Interviewer: The target is the NAC domain of rice NAC domain-containing protein 26.

Target sequence: LPPGFRFHPTDEEIITFYLAPKVVDSRGFCVAAIGEVDLNKCEPWDLPGKAKMNGEKEWYFYCQKDRKYPTGMRTNRATEAGYWKATGKDKEIFRNHHMLIGMKKTLVFYKGRAPKGDKTNWVMHEYRLADASPPQPPPPPSSAEPPRQDDWAVCRIFHK

Starting minibinder: GEFSQKEARYAAYQLKLFLKHFHFGPPYQKLYREIKRFVKRMEKLLKRGPLTKKEKKELKRIYERHLRRLKKASKEAAAQ

This is the structural model for those sequences.
């Protein structure tokens, strides 16, 4: 039995057990392992101290993008000391190898002001639900802009 | 103060997620087994029907104690 005490869900498990339920009932769903954080107000090196219950190597948070920010386009997430910048393409997350359930984005933290910041070893995986409402049936009050409008994500942060 | 019926179901579910998605290394195996036994007890009581007032209070106290133990384990592991 390997040593340690650490939270170690797979990508699929993050979507299924932690993100989807949070989106469905964001005020009622909470877990002991994952707290909420505002990534614009925290530097990556301060995040380990803010995690509810994570191991020594990676830290998990719920993050919400406020609709008050400009546009639906993804923007760099600035902090006082720097910014998170997306790298590479979003990766698809499947249940049972064929059902698309979510997306994973990788971001790297840069110290300083964009675009000339210095790359650090702080990495974030941002998990979001897939835009996969079946095109037809759920006709809920569609004006409610179903779960995706809350823009909840799970963020796994680690230091290389 | 005390669990509602729904809060107790939720607490059991939350502890099951903890057991499923946390790795409990050797120093933590007694904690794992104790929480697993508590979850089984909760599930058995919830399946029987509504919890009594005494059960609602006792289960919440034990749940909060286990949460404190889990938080302590996390801090200890992080300090290594």

Designer: All structures and binding effects here are computed, not measured, and may be mistaken.

Interviewer: The first trial puts histidine in place of the binder's Phe18, which rests against the target's Ala32 and Met53. What happens?

Designer: It ranks worse than the starting design. Histidine keeps the Ala32 contact but loses Met53, and a polar ring probably suits this greasy patch poorly.

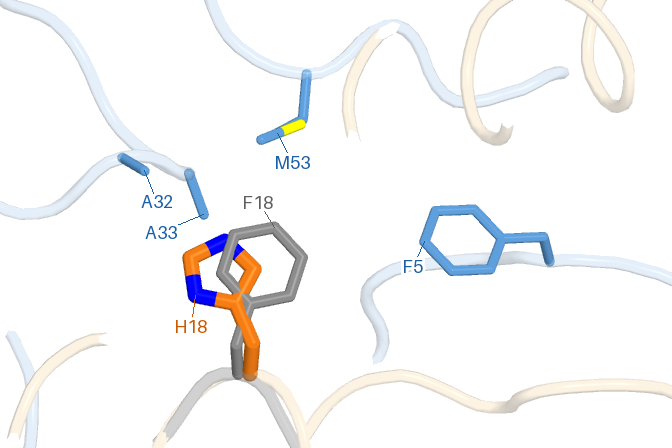
Histidine (orange) in place of binder Phe18 (gray), with target Phe5, Ala32, Ala33 and Met53 in blue. These views use one predicted model apiece and draw its polar contacts as dashes; the text goes by what most predictions agree on, which may be fewer bonds.

Interviewer: What about serine in place of Thr52, a binder loop residue with no lasting target contact?

Designer: Predicted affinity is about the same, so the starting design remains the current lead. Serine makes no steady contact either, which likely explains it.

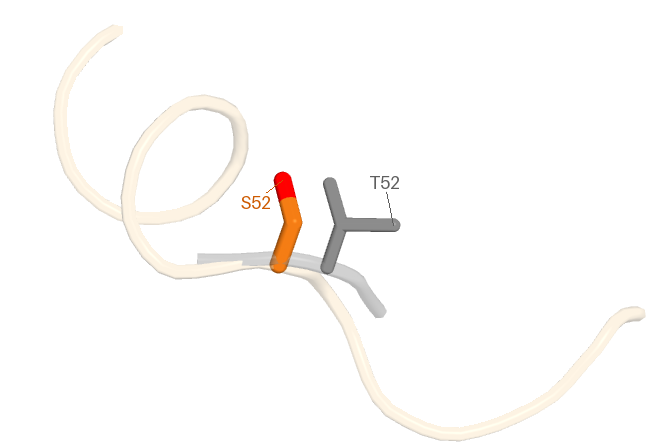
Serine in place of binder Thr52, with no target residue near enough to show.

Interviewer: Next is glutamate in place of His23, on the binder's strand. The histidine touches target Leu1, Pro2 and Arg6, and hydrogen-bonds to the backbone of Pro2 and Pro3.

Designer: The ranking hardly moves, and the swap is left out. Glutamate keeps a backbone-to-backbone hydrogen bond with target Arg6 and adds a salt bridge to it, perhaps offsetting the lost histidine contacts.

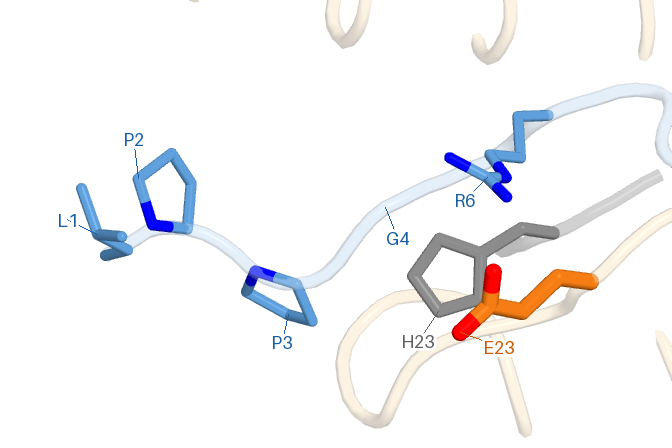
Glutamate in place of binder His23, beside target Leu1, Pro2, Pro3 and Arg6.

Interviewer: And isoleucine in place of binder Phe18, the ring lying on target Ala32 and Met53?

Designer: That is predicted to stabilize the complex, and it gives us a new current lead. Isoleucine only grazes Ala32, so added contact is not the explanation. A compact nonpolar side chain may simply fit more easily.

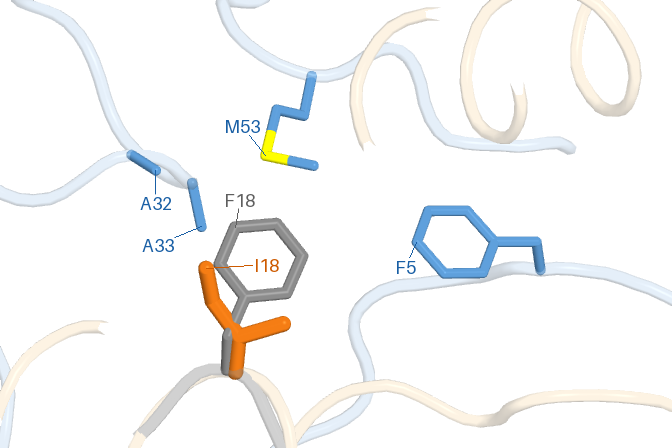
Isoleucine in place of binder Phe18, near target Phe5, Ala32, Ala33 and Met53.

Interviewer: With Ile18 carried forward, how does leucine in place of binder Tyr13 fare? The tyrosine just brushes target Phe17 and Phe29.

Designer: Predicted affinity decreases, so tyrosine stays. Leucine skims only Phe29, while binder Tyr10 shifts its hydrogen bond from the target's Cys30 backbone to Asp25. These changes offer no clear cause.

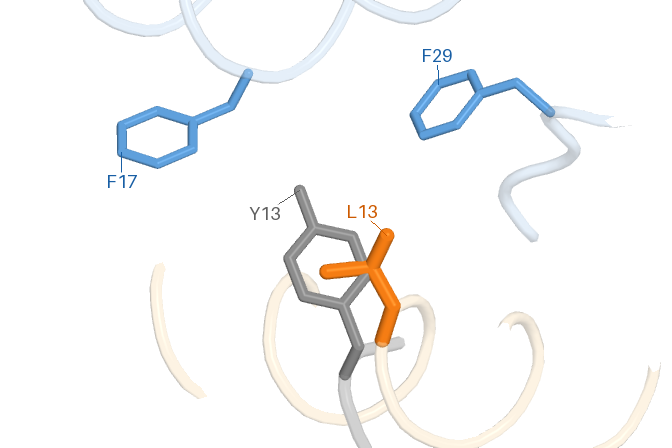
Leucine in place of binder Tyr13, with target Phe17 and Phe29.

Interviewer: Now two binder swaps come together: aspartate in place of Gln14 and glutamate in place of His23. Gln14 touches target Val31 and hydrogen-bonds to the Cys30 backbone, while His23 meets target Pro2 and Arg6.

Designer: The pair is predicted to boost binding, and both join the current lead. Asp14 sits against target Val31 and Ala32 and hydrogen-bonds to the Ala32 backbone. Glu23 retains the backbone bond with target Arg6, and binder Lys6 and Tyr10 now engage target Asp25.

A short carboxylate is a good partner for a backbone amide, and Glu23 alone made little difference earlier. That hints at Asp14, but it is never tested alone, so the gain belongs to the pair.

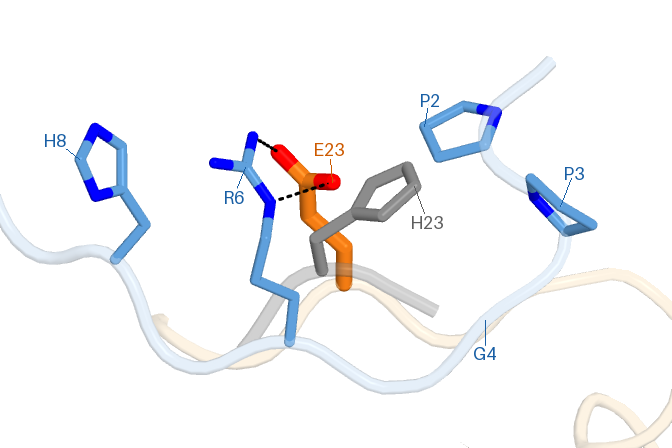
Glutamate in place of binder His23, near target Pro2, Gly4, Arg6 and His8.

Interviewer: On the binder's third helix, Ser74 contacts target Phe5 and Met53 and hydrogen-bonds to the Asn54 backbone. What does threonine in place of Ser74 do?

Designer: It ranks about level with the current lead, which keeps serine. Threonine touches all three residues but lacks the hydrogen bond, suggesting that this bond is dispensable.

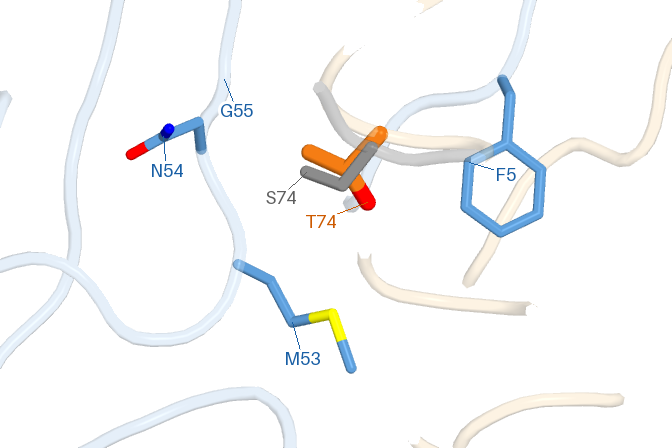
Threonine in place of binder Ser74, with target Phe5, Met53, Asn54 and Gly55.

Interviewer: How about leucine in place of binder Phe22? That strand residue lies among target Phe5, Arg6, Phe7, Ala33 and Met53.

Designer: Predicted binding is essentially unchanged, and Phe22 stays. Leucine holds on to Phe5, Arg6 and Phe7, while binder Ile18 and Leu67 settle against target Ala32, possibly compensating for the smaller side chain.

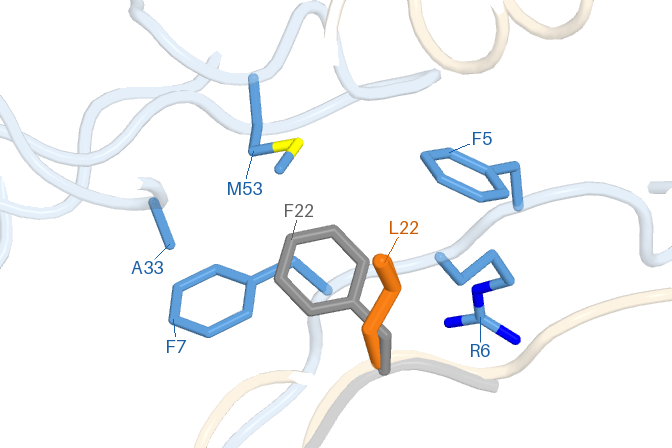
Leucine in place of binder Phe22, among target Phe5, Arg6, Phe7, Ala33 and Met53.

Interviewer: Then comes valine in place of binder His21, which nestles against target Phe7, Glu13, Phe17 and Tyr18, with hydrogen bonds to Tyr18 and the His8 backbone.

Designer: The two designs rank alike, so histidine remains. Valine loses both bonds and the Phe17 contact but still meets Phe7, Glu13 and Tyr18. Filling that space may matter more than the bonds do.

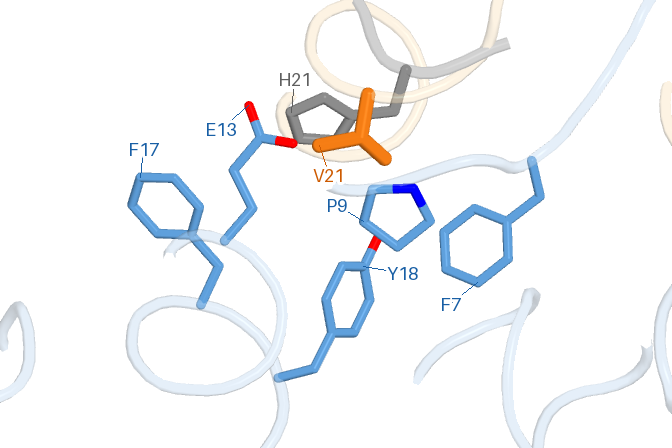
Valine in place of binder His21, facing target Phe7, Glu13, Phe17 and Tyr18.

Interviewer: Another trial combines valine in place of binder Phe22 with asparagine in place of binder Ala77. Both old residues touch target Phe5, and Phe22 also reaches Arg6, Phe7, Ala33 and Met53.

Designer: Predicted affinity holds steady, and neither is carried forward. Val22 contacts target Phe5, Phe7 and Met53. Asn77 hydrogen-bonds to target Glu56 and the Phe5 backbone. The swaps could each be neutral or could cancel out.

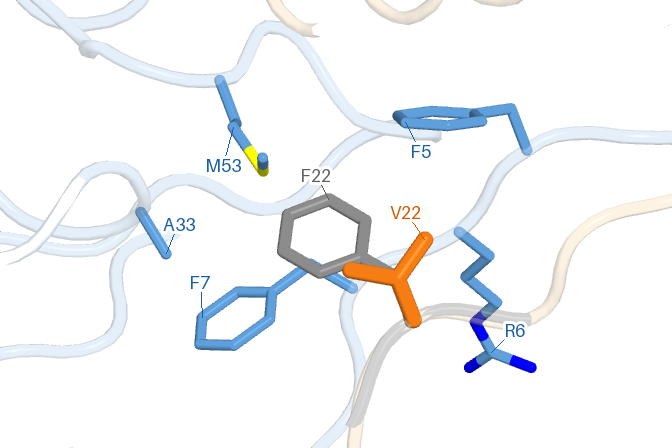
Valine in place of binder Phe22, with target Phe5, Phe7, Ala33 and Met53.

Interviewer: What of isoleucine in place of binder Tyr13, which now leans on target Phe29?

Designer: It ranks slightly better and becomes the current lead. Isoleucine makes only glancing contact with Phe29, much as leucine did in an earlier design, so the contacts don't explain why the two fare differently.

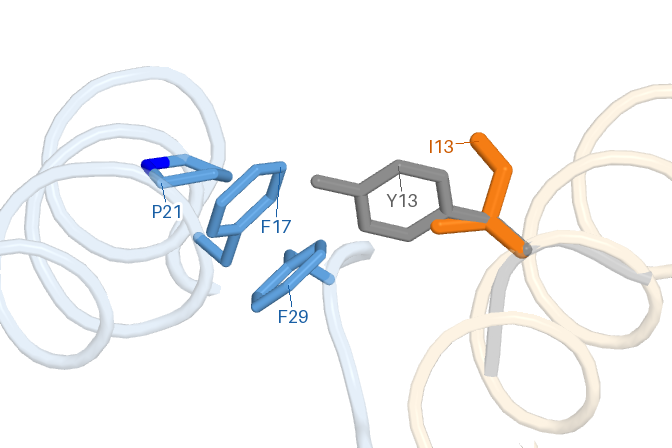
Isoleucine in place of binder Tyr13, near target Phe17, Pro21 and Phe29.

Interviewer: Suppose we take valine in place of binder Ser74, the serine that touches target Phe5 and Met53 and bonds to the Asn54 backbone.

Designer: The swap is predicted to destabilize the complex and is dropped. Valine contacts the same three residues as threonine. Since the two are similar in shape and both lack the Asn54 bond, the hydroxyl's polarity may be what matters beside the target's loop.

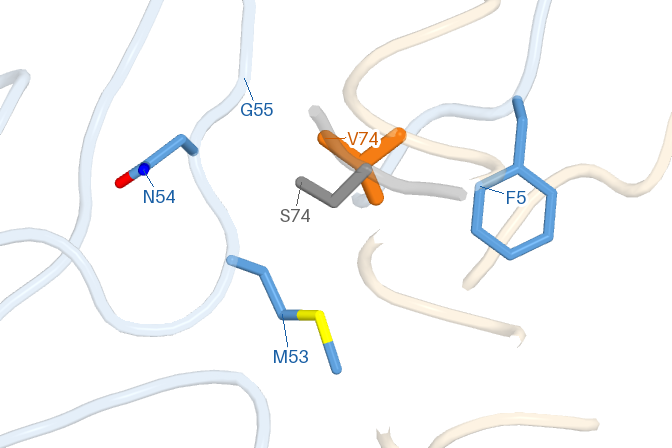
Valine in place of binder Ser74, beside target Phe5, Met53, Asn54 and Gly55.

Interviewer: And tyrosine in place of binder Ile18, which scarcely reaches target Ala32?

Designer: Predicted affinity decreases sharply, so isoleucine stays. Tyrosine presses on target Phe5, Ala32 and Met53, while binder Leu70 and Ser74 lose touch with Met53. The large ring may crowd out the third helix and bury a hydroxyl in nonpolar surroundings.

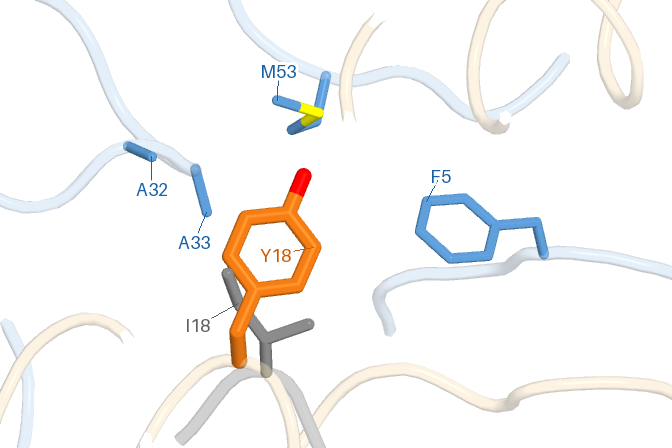
Tyrosine in place of binder Ile18, with target Phe5, Ala32, Ala33 and Met53.

Interviewer: What does valine in place of binder Phe22 do alone? The ring still contacts target Phe5, Arg6, Phe7, Ala33 and Met53.

Designer: There is no appreciable change in rank, and the current lead stands. Valine keeps Phe5 and Phe7, and binder Ile18 picks up target Ala32 and Met53. Every side chain tried at position 22 reaches those two target rings, which may be enough.

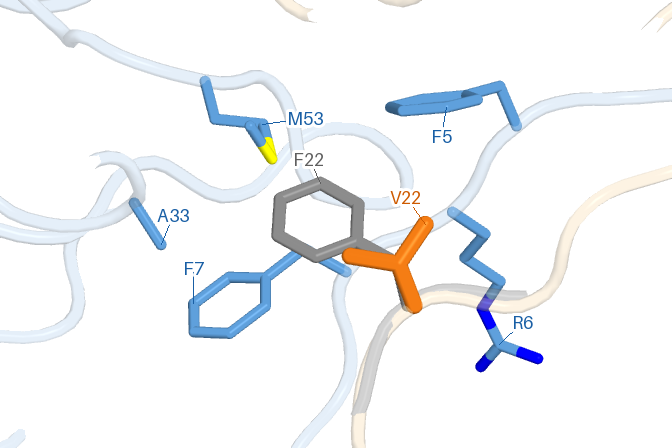
Valine in place of binder Phe22, near target Phe5, Arg6, Phe7, Ala33 and Met53.

Interviewer: Consider arginine in place of binder Tyr10, together with leucine in place of binder Ala78. Tyr10 hydrogen-bonds to target Asp25 and lies over Gly28 and Phe29. Ala78 lightly touches target Asn54, Gly55 and Glu56.

Designer: Together they are predicted to diminish binding, so neither is kept. Arg10 forms a salt bridge with target Asp25 and bonds to the Gly28 backbone, but the Phe29 contact goes, as does binder Lys6's bridge to Asp25. Leu78 lies against the target's polar Asn54 to Glu56 loop. Competition for Asp25 or a mismatched greasy side chain could be responsible, and this trial cannot separate them.

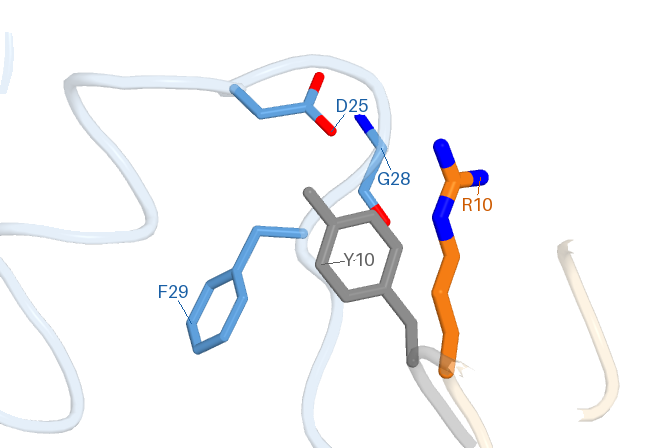
Arginine in place of binder Tyr10, with target Asp25, Gly28 and Phe29.

Interviewer: Which design comes out best overall?

Designer: The one carrying Ile13, Asp14, Ile18 and Glu23. It ranks far better than the start, and its interface is predicted with confidence.

Final sequence: GEFSQKEARYAAIDLKLILKHFEFGPPYQKLYREIKRFVKRMEKLLKRGPLTKKEKKELKRIYERHLRRLKKASKEAAAQ

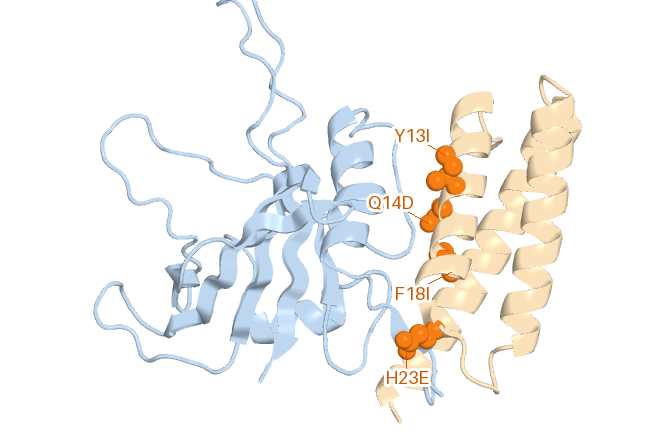
The final complex, with the target pale blue, the binder pale orange and side chains that differ from the start as orange spheres.

Interviewer: So what does this target want from a binder?

Designer: On the binder's first helix, the predictions favor a compact nonpolar residue at 18, near target Ala32. They favor Asp14 by the target's Ala32 backbone, at least when paired with Glu23, and slightly prefer isoleucine at 13. The best model also has binder Lys6 and Tyr10 engaging target Asp25, and binder Leu17 and His21 covering target Phe17 and Tyr18, though valine is tolerated at 21.

The binder's 22 to 25 stretch pairs with the target backbone at Gly4 and Arg6. At 22, hydrophobic side chains of several sizes serve against target Phe5 and Phe7. Binder Phe24, Tyr28 and the third helix also gather around Phe5, with a small hydroxyl-bearing residue preferred at 74.

The predictions argue against histidine or tyrosine at binder position 18, leucine at 13, valine at 74, and Arg10 combined with Leu78. More contact does not by itself raise predicted affinity: at 18, the side chain that touches least ranks best.